# Designing a minibinder against cyclohexanone monooxygenase

The target is cyclohexanone monooxygenase from an Acidimicrobiaceae bacterium.

Target sequence: MSLNDFWSDRPSAYLGITVPGFPNLFMMYGPSTHLNHGGSLIFHSECQMRYISRCLDELASSGATSMEPKPELYEAYHDKHQALIKQMVWSHPSITHTHFRNEAGEIHTVSPFRLVDYWAWTRDVNVDDYVLS

Starting binder: MFEREFDEEEVELFDGWILLFVRILRDENHLEAVVVFGGGDRYTFDVSLAEFLRVFREIVRLFREELYRERR

This is the structural model for those sequences.
């Protein structure tokens, strides 16, 4: 199954970085991480680089050859993302540019999260978030 | 199967995304990595983990600078 088939026009990733069913795939600037107001692209990229580096260190040190996120964490993160997106759009209707919306009118690429929260979530890799094999 | 998952031709990429596909080579403490950018450019690495992390950080920095230049 390709990534495009899996997403079906609803791109999503755990912390914006990893996808269940796609072991050893890591993303920079992926779904849920675009900053709507030109916020700190550097800040997001440093958080993601730190996280990916630690994922790769874990693979190297653990003896595992693959890692992918647990599906329930991926789904919970997506739900949190969509809940905040709805709250944001409700409060600021002018944030409805069509290039952010899929054919169903949904927004999946933009980050509604505070930068400090994203930094904290990506500070360390919790091995229990992942299926290692 | 692992090599099938590195077939980037089946992945629809959005502008500004970077995809990293990794294979750890346990016997040599090396990795094979494929980095794919929006627009389809790809780079393949077969290096130590430490070398890759250093190179990847620099590649991301250069790509980030290009994104800023295009969106001024």
């Amino acid at each position: 199954m390709s990534l495009n088939d899996f997403w079906s026009d609803r791109p999503s990733a755990y912390l914006g970085i990893t996808v269940p069913g796609f072991p050893n795939l890591f993303m920079m600037y992926g779904p849920s991480t675009h900053l709507n107001h030109g916020g700190s692209l550097i800040f997001h990229s440093e958080c993601q680089m730190r996280y990916i580096s630690r994922c790769l260190d874990e693979l190297a040190s653990s003896g595992a050859t693959s890692m992918e996120p647990k599906p329930e964490l991926y789904e919970a993160y997506h739900d949190k993302h969509q809940a905040l997106i709805k709250q944001m759009v409700w409060s600021h209707p002018s944030i409805t540019h069509t290039h952010f919306r899929n054919e169903a009118g949904e927004i999946h690429t933009v980050s509604p999260f505070r930068l400090v929260d994203y930094w904290a979530w990506t500070r360390d890799v919790n091995v229990d978030d992942y299926v290692l094999s | 199967m692992f090599e099938r998952e590195f077939d980037e031709e089946e992945v629809e990429l959005f502008d500004g995304w970077i995809l990293l596909f990794v294979r750890i080579l346990r016997d040599e403490n090396h990795l094979e990595a494929v980095v794919v950018f929006g627009g389809g450019d790809r780079y393949t690495f077969d290096v130590s983990l430490a070398e890759f992390l250093r190179v990847f950080r620099e590649i991301v920095r250069l790509f980030r600078e290009e994104l800023y230049r295009e969106r001024r």

All structures and effects on binding here are computed rather than measured, and reflect how a predictive model judges the interface.

## The helix and the loop near target Tyr29

Trial 1. What does Phe63→Trp do in the binder's helix, where phenylalanine rests against target Tyr29?

Result: The design ranks about level with the starting binder, which remains the parent. Tryptophan meets the same tyrosine, so its larger ring seems to add little.

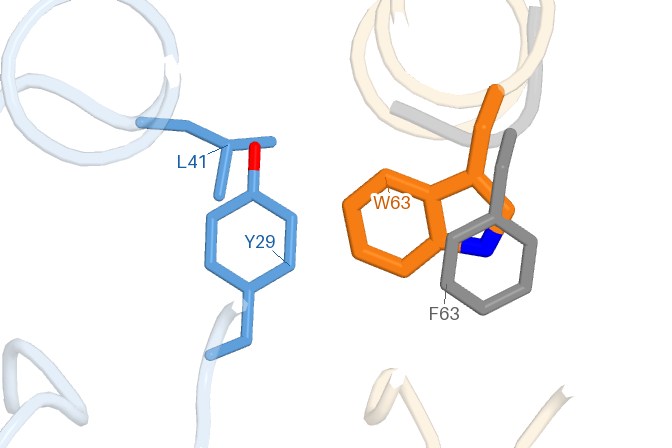
Phe63→Trp near target Tyr29 and Leu41, with the old side chain gray, the new one orange and target residues blue. These views use one predicted model apiece and draw its polar contacts as dashes; the discussion ignores those that don't recur across predictions.

Trial 2. Binder loop residue Gly16 only grazes target Tyr29. How does Gly16→Leu fare?

Result: It is predicted to improve binding, and this design becomes the parent. Leucine lightly brushes target Met28, Tyr29 and His34, while binder Leu25 gains contact with target Leu56 and Ala60. Replacing flexible glycine may steady the loop.

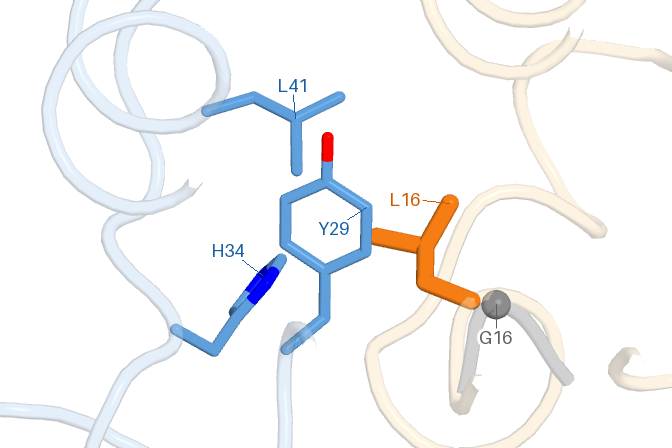
Gly16→Leu near target Tyr29, His34 and Leu41.

Trial 3. Binder Leu49 touches target Leu56, while binder Arg64 lies against target Leu41 and Ile42, hydrogen-bonds to Ser45 and pairs with Glu46. What follows from Leu49→Arg with Arg64→Leu?

Result: The design ranks far lower. Arg49 forms a salt bridge with target Asp57, and Leu64 trades the old contacts for target Tyr29. Either lost packing at 49 or lost interactions at 64 could be responsible.

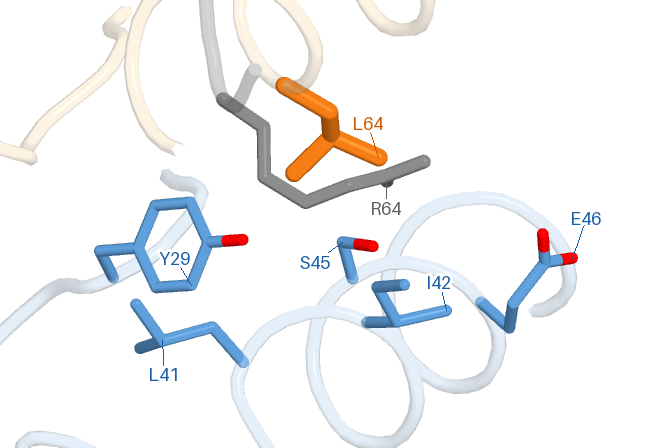
Arg64→Leu near target Tyr29, Ser45 and Glu46.

Trial 4. What about Phe6→Met, Arg64→Tyr and Tyr68→Phe? Binder Phe6 has no steady target contact, Arg64 has the partners just described, and Tyr68 touches target Leu41.

Result: This design is predicted to bind better and becomes the parent. Tyr64 lies against target Tyr29 and Ser45, Phe68 meets target Leu41 and Ile42, and Met6 stays unengaged. Aromatic packing may outweigh the lost salt bridge, though no substitution can be credited alone.

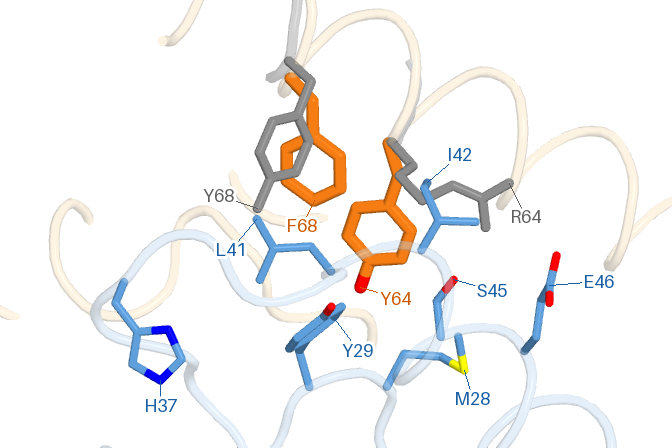
Arg64→Tyr and Tyr68→Phe near target Tyr29, Leu41, Ile42 and Ser45.

## The paired strand and its surroundings

Trial 5. Binder Val22 hydrogen-bonds through its backbone to target Asn24 and nestles against Asn24 and Phe26. Binder Leu49 touches target Leu56, and binder Asp7 has no steady partner. How do Asp7→Arg, Val22→Ala and Leu49→Arg fare?

Result: They are predicted to impair binding greatly, and the binder shifts. Ala22 keeps the hydrogen bonds but trades its packing for target Leu56, Arg49 again pairs with target Asp57, and Arg7 stays free. Lost hydrophobic contact is a plausible cause.

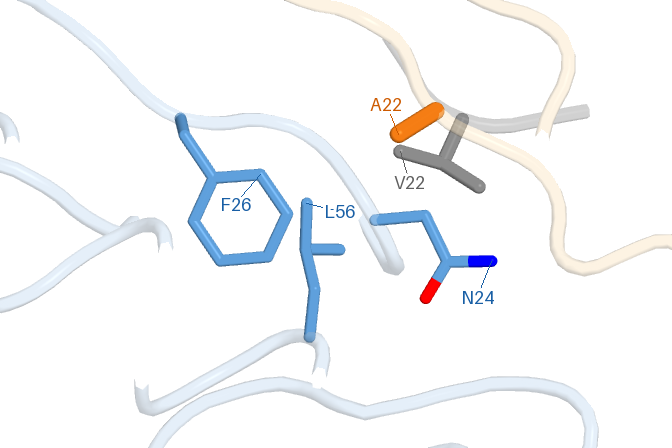
Val22→Ala near target Asn24, Phe26 and Leu56.

Trial 6. What happens with Ile18→Met and Phe21→Tyr? Binder Ile18 meets target Met28 through both backbone and side chain, and binder Phe21 touches target Asn24.

Result: The design ranks far below the parent. Met18 preserves its contacts, but Tyr21 only skims the target. The binder moves, and its Trp17 loses target Trp7, Met27 and a hydrogen bond to Tyr29, which may explain the drop.

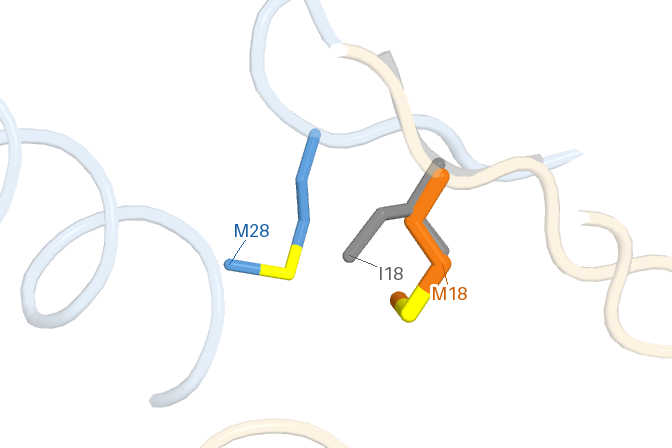
Ile18→Met beside target Met28.

Trial 7. What does Val22→Ala do alone, where valine sits against target Asn24 and Phe26?

Result: The design is predicted to bind far worse. The backbone hydrogen bonds survive, but that packing disappears and the binder shifts. Valine's branched side chain probably helps seat the strand, and its loss could suffice to explain trial 5.

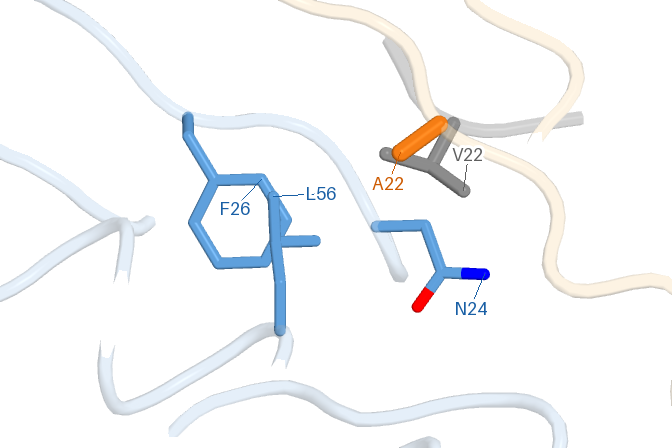
Val22→Ala with target Asn24, Phe26 and Leu56.

Trial 8. Binder Leu25 contacts target Leu56, Leu59 and Ala60, binder Arg57 contacts target Met49, and binder Phe68 contacts target Leu41 and Ile42. What comes of Leu25→Tyr, Arg57→Pro and Phe68→Trp?

Result: The design ranks lower. The binder moves, and neither Tyr25 nor Trp68 holds a steady contact. Pro57 still touches target Met49, but proline tends to disrupt helices, so any of the three may contribute.

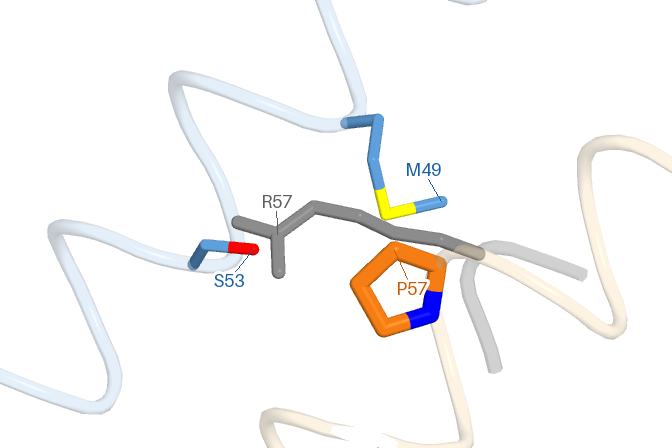
Arg57→Pro near target Met49 and Ser53.

Trial 9. How do Leu20→Ala and Arg26→Lys fare? Binder Leu20 pairs backbones with target Phe26 and leans on it, while binder Arg26 grazes target Ala60.

Result: The pair is predicted to impair binding. In a shifted pose, Ala20 keeps only the backbone bond, while Lys26 hydrogen-bonds to target Gly63 and touches Thr65. Losing leucine's nonpolar cover over target Phe26 may be the cost.

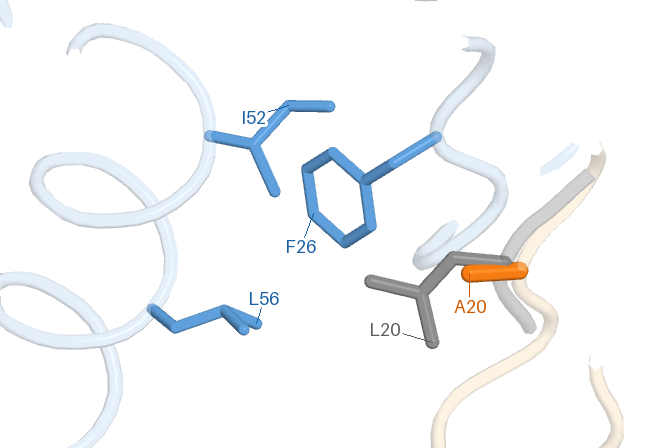
Leu20→Ala near target Phe26, Ile52 and Leu56.

## Along the target helix toward Ala60

Trial 10. Binder Glu9 has no steady partner, and binder Arg26 just reaches target Ala60. What do Glu9→Met and Arg26→His do?

Result: The design ranks lower. Met9 brushes target Leu3, and His26 hydrogen-bonds to the backbone of target Gly63 and Ala64. The binder shifts and its Val22 loses packing with target Asn24 and Phe26, perhaps outweighing those gains.

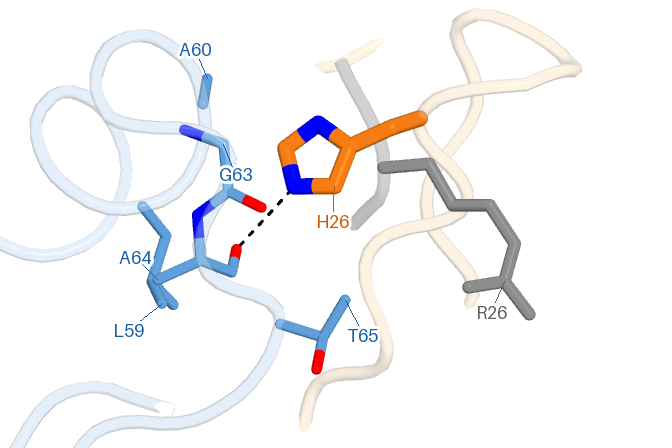
Arg26→His near target Ala60, Gly63 and Ala64.

Trial 11. What if Arg26→His comes with Leu49→Arg, replacing residues that graze target Ala60 and touch target Leu56, respectively?

Result: This design is predicted to bind worse. His26 makes the same hydrogen bonds, and Arg49 pairs with target Asp57, but binder Leu25 leaves target Leu56 and Leu59. The added polar bonds apparently do not repay the disturbed packing.

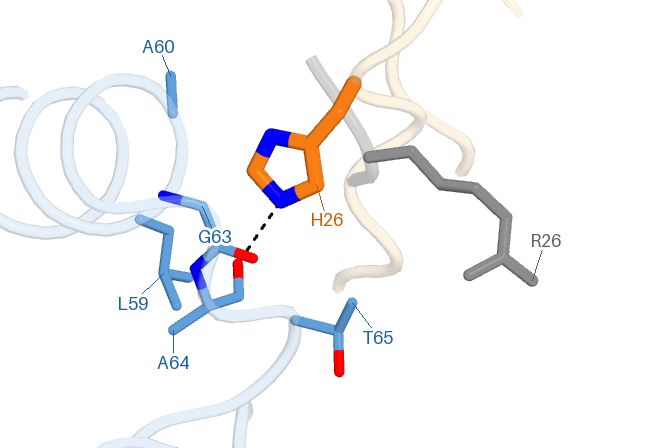
Arg26→His with target Leu59, Ala60, Gly63 and Ala64.

Trial 12. Binder helix residue Leu53 rests on target Ser53. What is the effect of Leu53→Asp?

Result: It is predicted to impair binding. Aspartate adds a hydrogen bond to that serine, and the binder shifts. Partly burying a charge probably costs more than the bond returns.

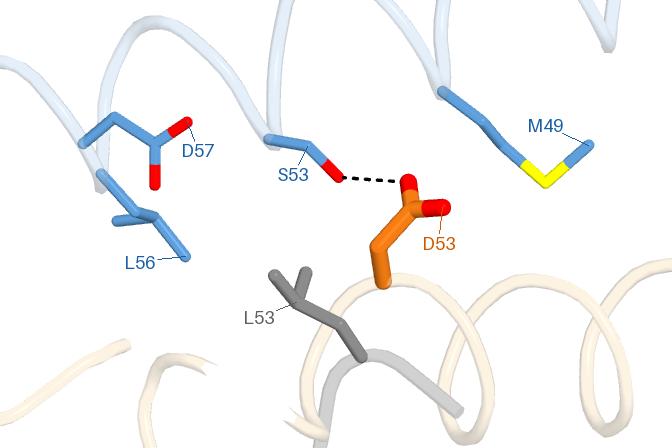
Leu53→Asp near target Met49, Ser53, Leu56 and Asp57.

## The binder's loop, adjoining strand and helix end

Trial 13. Binder Trp17 touches target Trp7, Met27, Tyr29, Gly30 and Pro31, and hydrogen-bonds to the Tyr29 backbone. What does Trp17→Ala do?

Result: The design ranks lower. Alanine only skims target Met28 and Tyr29, and the pose changes. A methyl group presumably cannot replace the indole's broad surface and hydrogen bond donor.

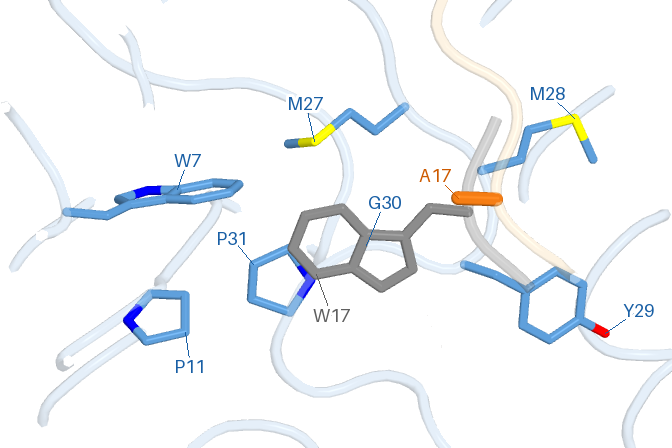
Trp17→Ala near target Trp7, Met27, Tyr29 and Pro31.

Trial 14. Binder Phe14 has no steady partner, and binder Phe68 lies against target Leu41 and Ile42. How do Phe14→Met and Phe68→Arg fare?

Result: The design ranks higher and becomes the parent. Met14 lightly touches target His34 and Thr109, and Arg68 keeps target Ile42. These small changes do not clearly explain the gain, and neither substitution is tested alone.

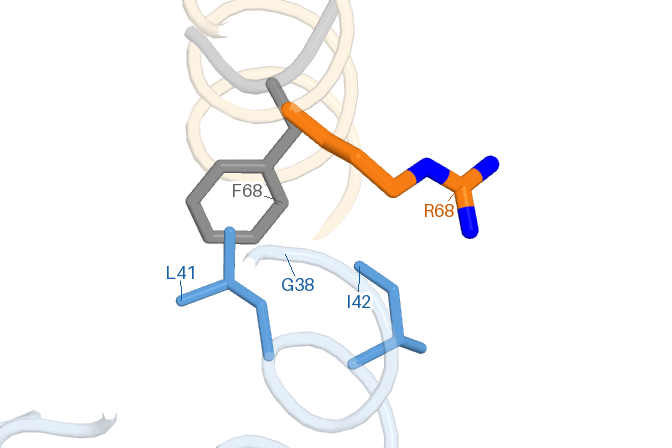
Phe68→Arg near target Gly38, Leu41 and Ile42.

Trial 15. What follows from Val11→Ser in the binder's loop, where valine scarcely reaches target Asn4?

Result: The design is predicted to bind far worse. Serine has no steady contact, and binder Val22 and Leu25 lose packing with target Asn24 and Leu56, respectively. The local contact cannot explain so large an effect, which may arise from altered loop shape.

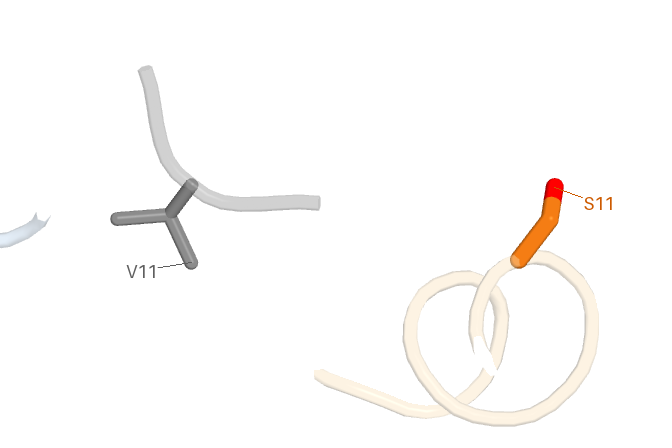
Val11→Ser, with the old binder laid onto the new pose and no target residue close enough to draw.

Trial 16. What if Val11→Ser joins Leu19→Phe and Phe21→Tyr? In the parent, Val11 grazes target Asn4, Leu19 touches target Leu25 and Met27, and Phe21 touches target Leu25.

Result: The design ranks lower. Ser11 stays unengaged, Phe19 keeps leucine's partners, Tyr21 moves to target Asn24, and binder Val22 loses target Phe26. The drop is smaller than with Val11→Ser alone, so the added pair may partly compensate.

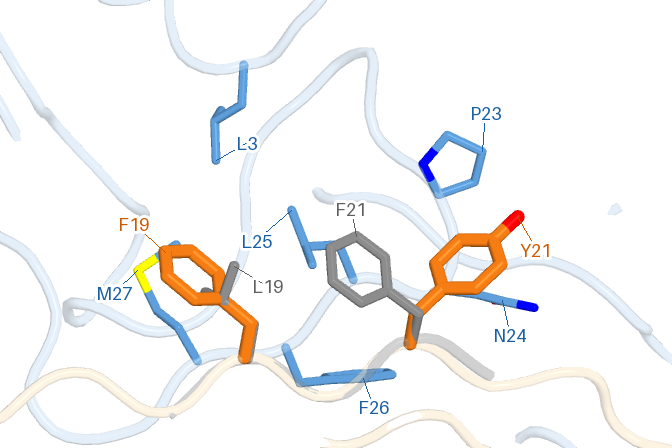
Leu19→Phe and Phe21→Tyr near target Asn24, Leu25 and Met27.

## The whole interface

The best design comes from trial 14 and ranks far above the start, with a confidently predicted interface. It carries Phe6→Met, Phe14→Met, Gly16→Leu, Arg64→Tyr and Tyr68→Arg.

Final binder: MFEREMDEEEVELMDLWILLFVRILRDENHLEAVVVFGGGDRYTFDVSLAEFLRVFREIVRLFYEELRRERR

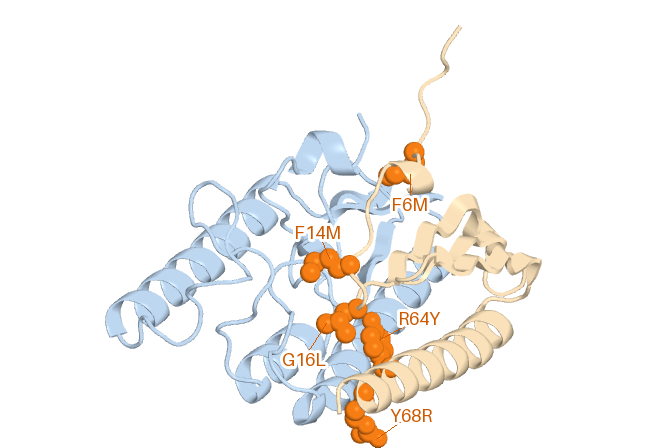
The final complex, with the target pale blue, the binder pale orange and side chains that differ from the start as orange spheres.

The predictions favor a binder strand whose Ile18, Leu20 and Val22 pair with the backbone of target Met28, Phe26 and Asn24 and add branched, nonpolar packing. In the binder's loop, single substitutions support Val11 over serine, Leu16 over glycine and the broad ring of Trp17 over alanine.

Along the target helix, the favored design places hydrophobic binder Leu25, Leu49 and Phe52 against target Leu56, binder Leu53 against target Ser53, and binder Phe56 and Val60 against target Met49. Binder Arg57 and Arg61 pair with target Glu46. Binder Tyr64 and Arg68 cover target Leu41 and Ile42, though both are supported only in combinations.

The predictions disfavor shrinking binder Val22 or Trp17 to alanine and placing aspartate at 53. Combinations containing Ala20, Tyr21, Arg49 or Pro57 also rank lower, as do those that gain polar bonds at 26 while displacing the binder's existing packing.